The target, a carboxymuconolactone decarboxylase family protein, has the sequence: MLDKIKKALEREPDEAADELLHEVERVTGEVPYILNFMRRTPDLLVARVLYENAVMREFKRLDPRTVELISVAVASALRCSHCTRMHIRVARRLGVSEEEIFDAILIASSLSNASVLAEATRSLEADGTQPCTVCDTTPPPEKKGRENGK

The starting design, a minibinder of 72 residues, has the sequence: GRSLMGIAMDPEIIKEAGDSKDKLFEHIDELEEEAEEEAEEEGLSEEEEERRLYLAAATFVYHAMLYRALKN

Folding the sequences together gives this model.
Amino acid sequence: MLDKIKKALEREPDEAADELLHEVERVTGEVPYILNFMRRTPDLLVARVLYENAVMREFKRLDPRTVELISVAVASALRCSHCTRMHIRVARRLGVSEEEIFDAILIASSLSNASVLAEATRSLEADGTQPCTVCDTTPPPEKKGRENGK
Amino acid sequence: GRSLMGIAMDPEIIKEAGDSKDKLFEHIDELEEEAEEEAEEEGLSEEEEERRLYLAAATFVYHAMLYRALKN
């Protein structure tokens, strides 16, 4: 319902921001650094929280467990330890198993590994116009007696 | 034709809304009208219409407040 947004915008910004920060702390166990920093621009803070709720929690097709597992994987890949810790906490509260949480982290690790390899091998080609042949996702022919990259 | 999100992300509308709370609410009402039109044209359920409208409105408000903060 659009009324939630309109009601938040009609309130005095400092009061709305304080109430939202108290609610965030109550739900997640802490107030993220960036939200505390944004307290100095209370209209922006309120708008950011409304936007996050619209994306993460309101009227979504994904169930809450799935959203938190995605969040753990994304936060892990972005190397945001605060976000990772917070979303692991929320995932546990929703009954996500430790094994499922670790699997989400493994997915983030695997894609991060692939990203490092792809970026670095493009740098091997930086002074040429040819694509990196070893970056092809098609399985290479079996190589006998040679190491990759030599 | 413009989509609901295309209106919500229009730089000139965002700037107006960041400069004036009255314009902010006026444009939220315009988003509501556009969402109703989109839902009728696409045959969306009430739930799908609400979802699109809420996301567009929250996105719009966020960018309007970001513009206001960056201007200051």

The site is largely helical. The binder's third helix lies along the target's N-terminal segment, around L2, K6 and L9. Its fourth helix follows a mostly nonpolar strip of the target, through L44, A47, Y51 and A54, with the acidic D43 at one end and a loop carrying E58, F59, K60 and R61 at the other. All structures and effects on binding described here are computed predictions, not measurements.

The first round combines K21F and I28Y in the third helix, where K21 hydrogen-bonds to the backbone of target L9 and I28 rests on target L2. Under these mutations, predicted affinity moves sharply downward. No reliable binding pose emerges, so a lost hydrogen bond and crowding by two aromatic rings are only possible causes. The starting sequence remains the working design, which changes only when a round improves on it.

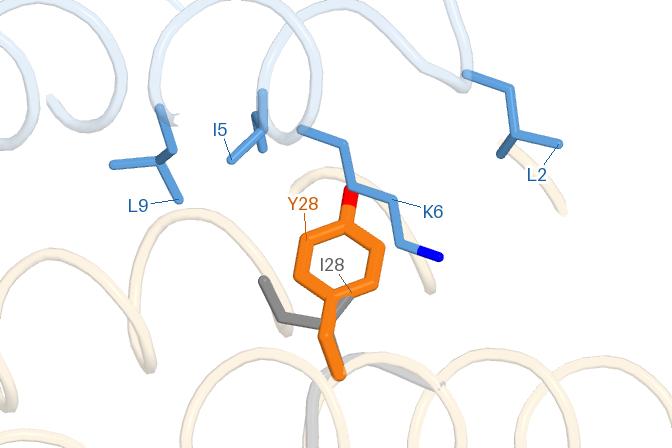
I28Y beside target L2, I5, K6 and L9, with the old side chain gray, the new one orange and target residues blue. Throughout, dashed lines are the polar contacts of just the one model drawn; the text counts only contacts that most of the models share.

Round two makes D29E, A58I and T59I. Binder D29 forms a salt bridge with target K6, A58 grazes target I5, L50, Y51 and A54, and T59 lies against target Y51. The modelled interaction loses strength against the working design. I58 now packs against all four neighbours, but the salt bridge disappears, I59 only brushes target Y51, and binder V61 and Y62 each lose a contact. The added bulk may unseat the helix.

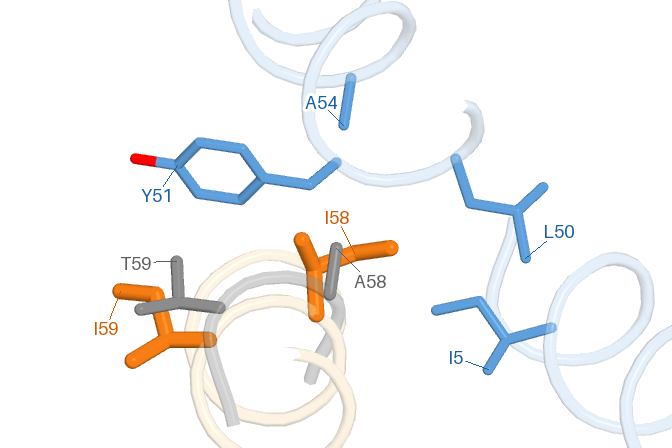
A58I and T59I with target I5, L50, Y51 and A54.

Round three pairs A58G, at that same lightly touching alanine, with L66I, whose leucine sits on target L44. The variant is dropped, being predicted to bind worse. G58 keeps only a faint contact with target Y51, and I66 scarcely reaches target L44. Thinner packing and glycine's poor helix propensity could both contribute.

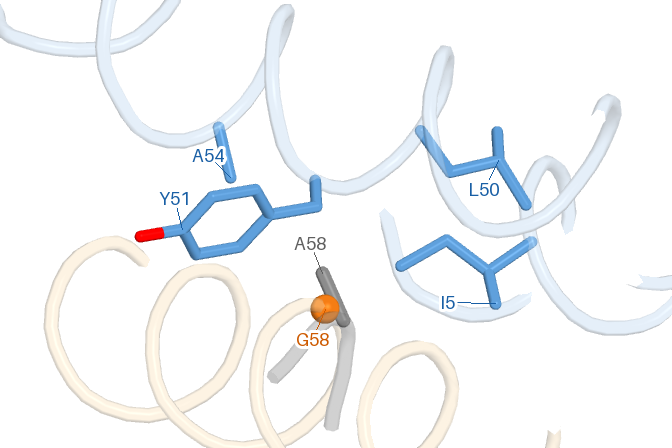
A58G with target I5, L50, Y51 and A54.

Round four changes three aromatics through F25L, Y54V and Y62W. F25 covers target K6, L9 and E10; Y54 meets target I5, A54, E58 and F59; Y62 spans target L44, A47, R48 and Y51. Computed affinity moves downward. L25 loses target K6, W62 loses target Y51, and V54 touches only target M1 and A54. Each position covers less of the site, so the cost may be shared.

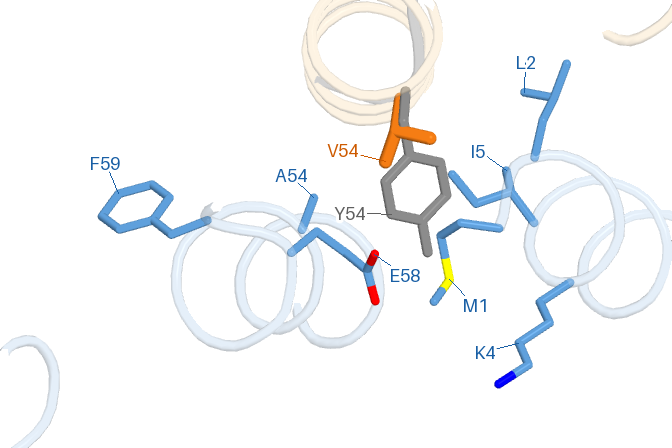
Y54V among target M1, I5, A54, E58 and F59.

Round five tries I28V and Y54N, altering the isoleucine on target L2 and the tyrosine that reaches from target I5 to F59. The predicted interaction is weaker than the working design's. N54 contacts target M1 and hydrogen-bonds to the backbone of target L2, but V28 hardly touches the target and binder V61 leaves target A47. The new bond apparently does not repay the lost packing.

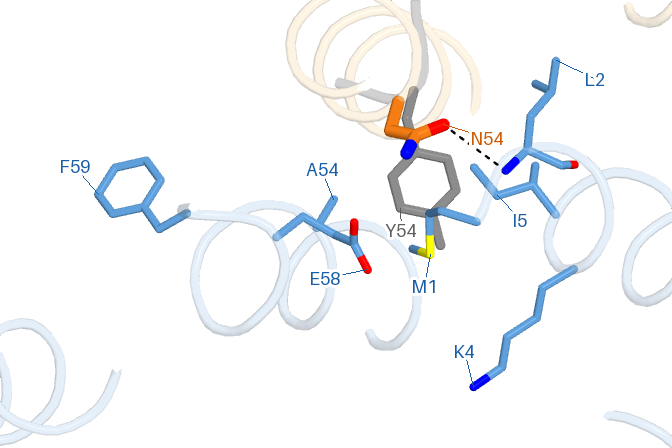
Y54N among target M1, L2, I5, E58 and F59.

Round six brings I28L and A58Y, again at the contact with target L2 and at the alanine facing target Y51. This variant is also set aside for weaker predicted binding. L28 adds target K6 and Y58 engages all four of the alanine's neighbours, while binder Y54 gives up target I5, A54 and E58 for L2. The new ring may displace the tyrosine one helical turn away.

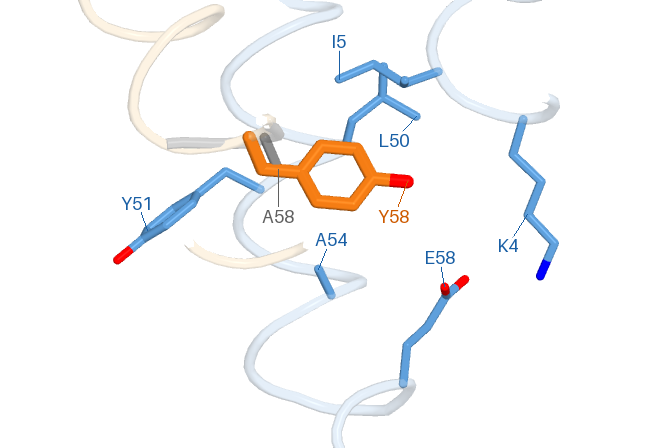
A58Y with target I5, L50, Y51 and A54.

Round seven introduces E47R, L53A and A69H along the fourth helix. E47 has no stable partner, L53 leans on target L2, and A69 just reaches target L44. Predicted affinity moves upward, and all three mutations enter the working design. H69 packs against target T41, D43 and L44 and hydrogen-bonds to D43. R47 grazes target F59 and K60, A53 meets target M1, and binder A57 takes up target L2. The histidine plausibly helps by extending the interface onto a polar rim, though its share is not isolated.

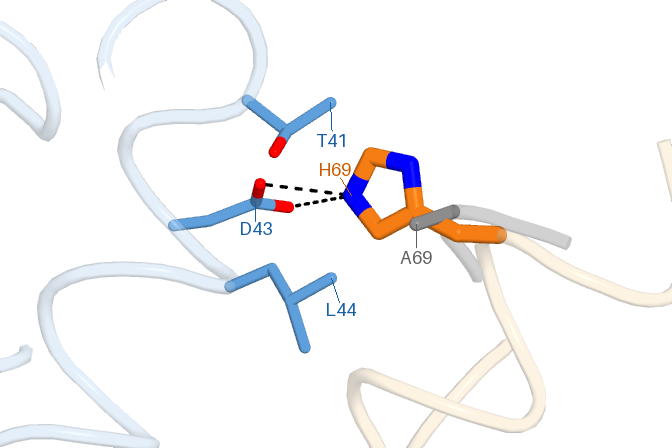
A69H with target T41, D43 and L44.

Round eight combines E50M with Y54N. E50 lies on target M1 and F59, while Y54 now touches target L2, K4, I5, A54, E58 and F59. The modelled interaction gains strength, and both mutations are carried forward. M50 keeps the same partners, N54 hydrogen-bonds to target E58 while retaining F59, and binder L55 gains target V55. Methionine probably suits two nonpolar neighbours better than glutamate does. Y54N belonged to a losing variant in round five, so its value may depend on its surroundings, or its companions may decide both results.

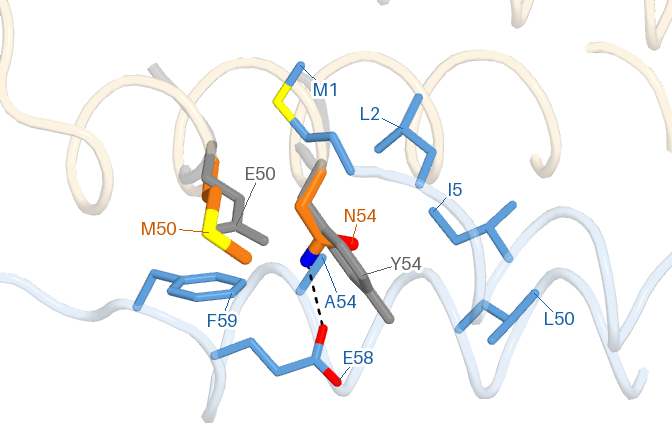
Y54N and E50M with target M1, L2, E58 and F59.

Round nine tests R47K and Y62W. R47 by now rests on target F59, and Y62 still spans target L44, A47, R48 and Y51. The variant is dropped, with poorer binding expected. K47 keeps its contact, while W62 gains target M38 and again loses target Y51. That repeated loss suggests that tryptophan fits this stretch less well than tyrosine.

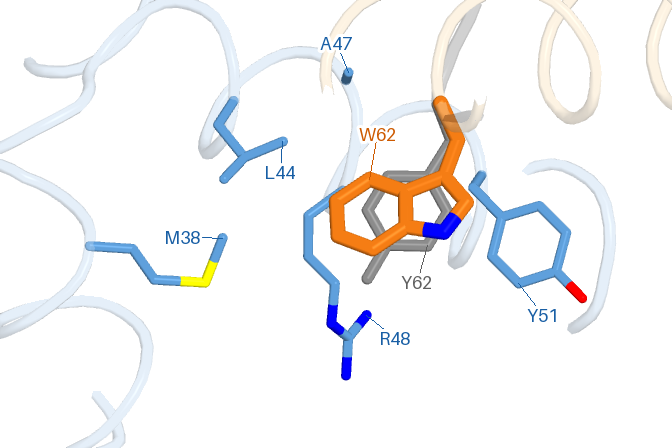
Y62W with target M38, L44, A47, R48 and Y51.

Round ten makes N54D and A58L, changing the hydrogen-bond partner of target E58 and the alanine near target L50 and Y51. Computed affinity falls steeply. With no dependable pose, there are no contacts to explain the fall. Aspartate would put a negative charge beside target E58, however, and leucine may crowd the helix.

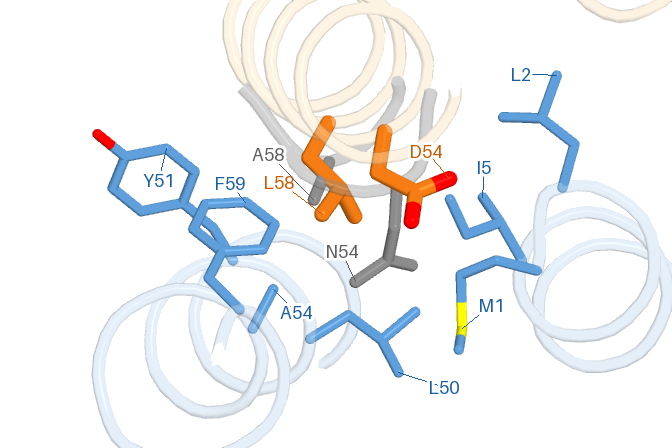
N54D and A58L with target I5, L50, Y51, A54 and F59.

Round eleven pairs R51D with L66V. R51 lies against target F59 and R61, despite the nearby positive charges of target K60 and R61, and L66 covers target L44. The predicted interaction loses much of its strength. D51 keeps target F59 and hydrogen-bonds to the backbone of target K60, but binder E48 loses its salt bridge to target R61, and binder R47 and M50 leave target F59. V66 only skims target L44. A better match of charge seems not to compensate for the lost packing.

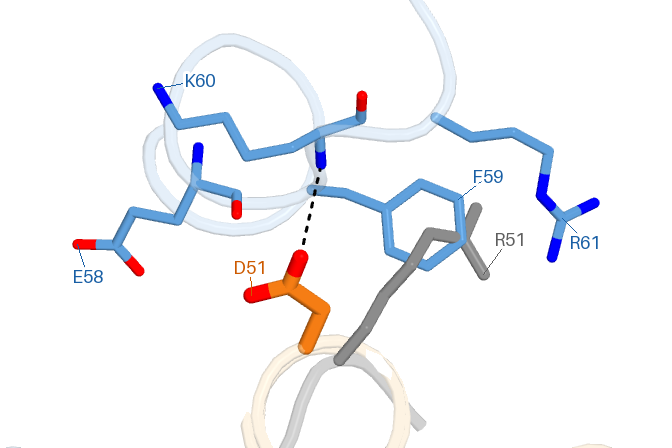
R51D beside target E58, F59, K60 and R61.

Round twelve applies R51L and N54V to the arginine on target F59 and R61 and the asparagine bonded to target E58. The variant is discarded, being predicted to bind far worse. Both new side chains touch only target F59, and binder L55 loses target A54 and V55. Nonpolar contact alone appears insufficient at this charged loop.

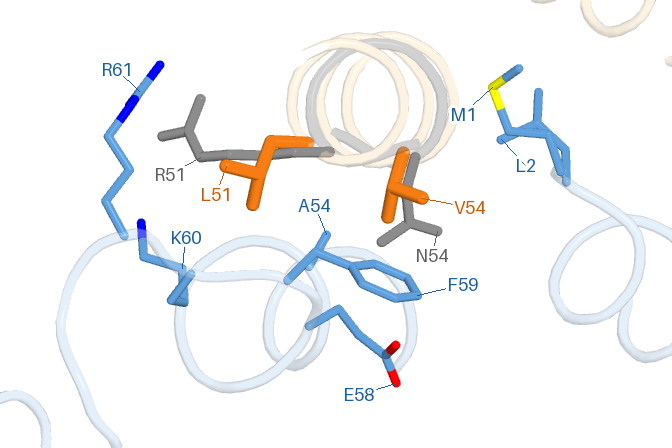
N54V and R51L with target A54, E58, F59 and R61.

Round thirteen combines F25L, at the ring covering target K6, L9 and E10, with R47K, at a contact with target F59. Modelled affinity moves far downward, and the binder cannot be placed with confidence. Both mutations have appeared in earlier losing variants. Removing the ring may loosen the third helix, but no contacts are available to confirm it.

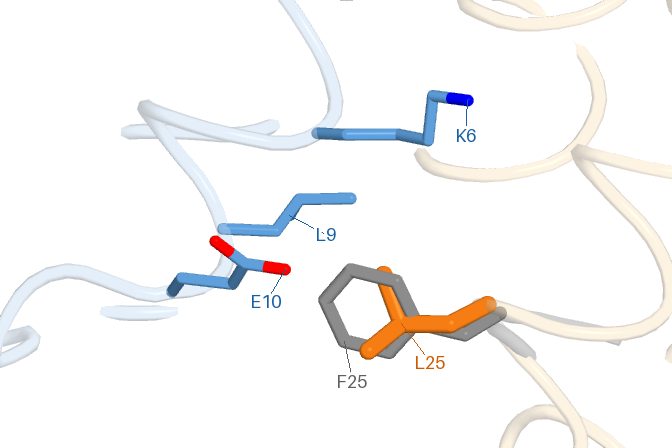
F25L with target K6, L9 and E10.

Round fourteen makes E36L and R51Q, where E36 touches target M1 and R51 lies on target F59 and R61. The computed interaction is much weaker than the working design's. L36 has no lasting contact, and Q51 shifts to target K60. As with aspartate at this position, binder E48 loses target R61 and binder R47 and M50 lose target F59, which suggests that the arginine supports its neighbours' hold on the loop.

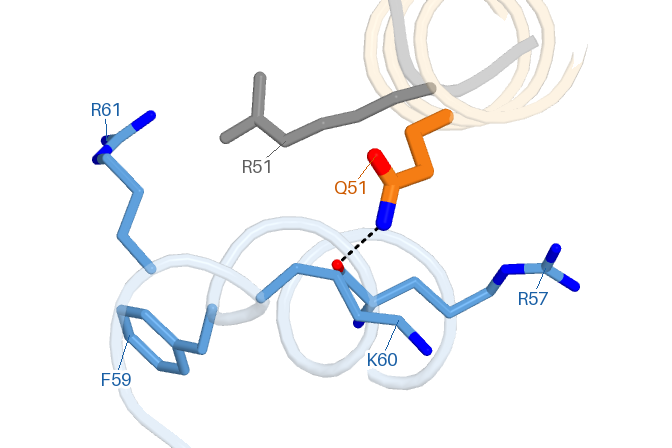
R51Q beside target R57, F59, K60 and R61.

Round fifteen introduces F25H, D29M and L55S. F25 and D29 share target K6, through packing and a salt bridge respectively, and L55 sits on target A54 and V55. The variant is dropped for far poorer predicted binding. No trustworthy pose remains; making two nonpolar contacts polar while removing an ion pair may weaken both helices' grip at once.

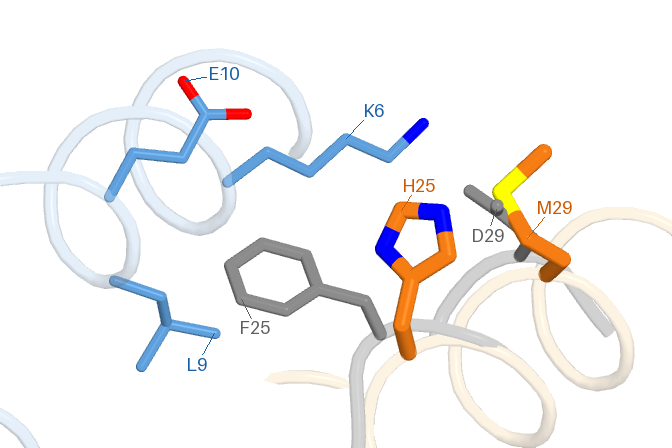
F25H and D29M with target K6, L9 and E10.

Round sixteen tries R47K, R51N and T59I. Both arginines contact target F59, and T59 contacts target Y51. Predicted affinity drops sharply. I59 keeps its partner, but K47 disengages and N51 only brushes target E58 and K60. Binder M50 and N54 lose target F59, and the bridge from binder E48 to target R61 breaks again. Release of the loop is the likely cause.

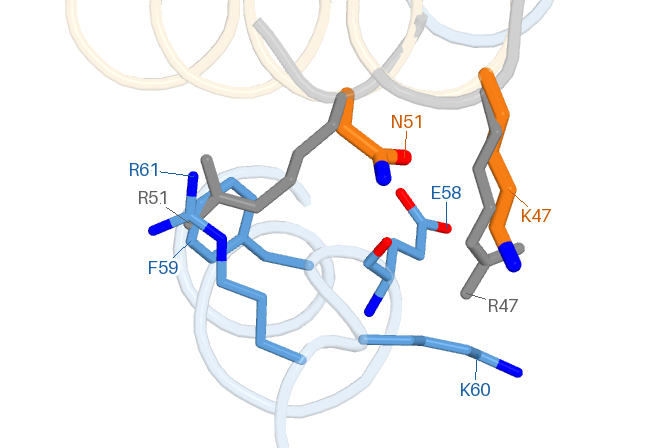
R51N and R47K beside target E58, F59, K60 and R61.

Round seventeen brings A58V, Y62M and M65R. A58 lightly touches its four neighbours, Y62 spans target L44 to Y51, and M65 covers target D43, L44 and A47. The modelled interaction loses a great deal of strength. V58 packs more closely and R65 hydrogen-bonds to the backbone of target D43, but neither M62 nor R65 holds target L44, and binder N54 loses its bond to target E58. Uncovering the nonpolar strip probably outweighs the gains.

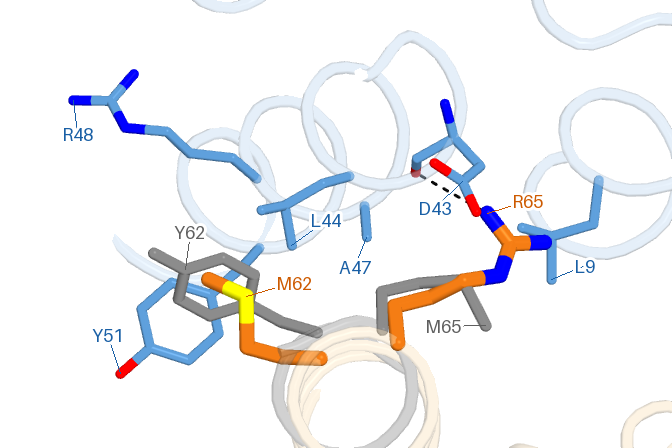
Y62M and M65R with target D43, L44, A47, R48 and Y51.

Round eighteen pairs R68K with L70A. R68 forms a salt bridge with target D43, and L70 makes no consistent contact. The variant is kept, being predicted to bind better. K68 preserves the bridge and A70 remains without a partner, so the contacts do not explain the gain.

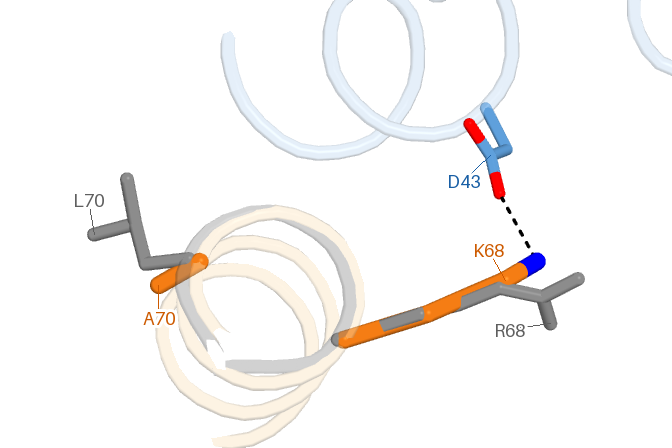
R68K and L70A with target D43.

The best design carries E47R, E50M, L53A, Y54N, R68K, A69H and L70A, has a confidently modelled interface, and is predicted to bind far better than the start. Its sequence is: GRSLMGIAMDPEIIKEAGDSKDKLFEHIDELEEEAEEEAEEEGLSEREEMRRANLAAATFVYHAMLYKHAKN

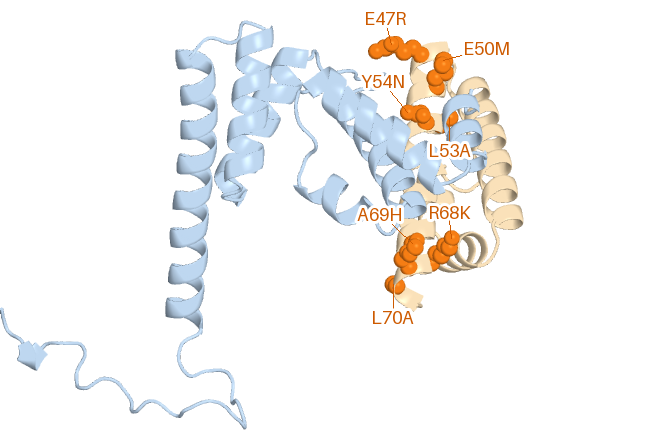
The whole final complex, with the target pale blue, the binder pale orange and side chains that differ from the start as orange spheres.

The predictions favor a binder that covers the nonpolar middle of this site and holds both polar ends, although every preference is inferred from mutations made in groups. On the binder's third helix, they favor phenylalanine at 25 over target K6, L9 and E10, with D29 and E32 pairing with target K6. On the fourth, binder L55, T59, V61, Y62, M65 and L66 cover the central strip, with alanine at 58. Near target D43, they favor lysine at 68 for a salt bridge and histidine at 69 for packing and a hydrogen bond. At the target's loop, they favor arginines at 47 and 51 and methionine at 50 around target F59, glutamate at 48 opposite target R61, and a neutral hydrogen-bond donor at 54 facing target E58.

The same predictions argue against replacing binder R51, however unfavorable its charge looks, since every variant lacking it fares far worse. They also disfavor variants that enlarge or shrink binder A58, replace F25, I28 or Y62, put valine or aspartate at 54, or put a beta-branched residue at 66. A substitution that adds contacts at its own position is a doubtful bargain when its neighbours lose theirs.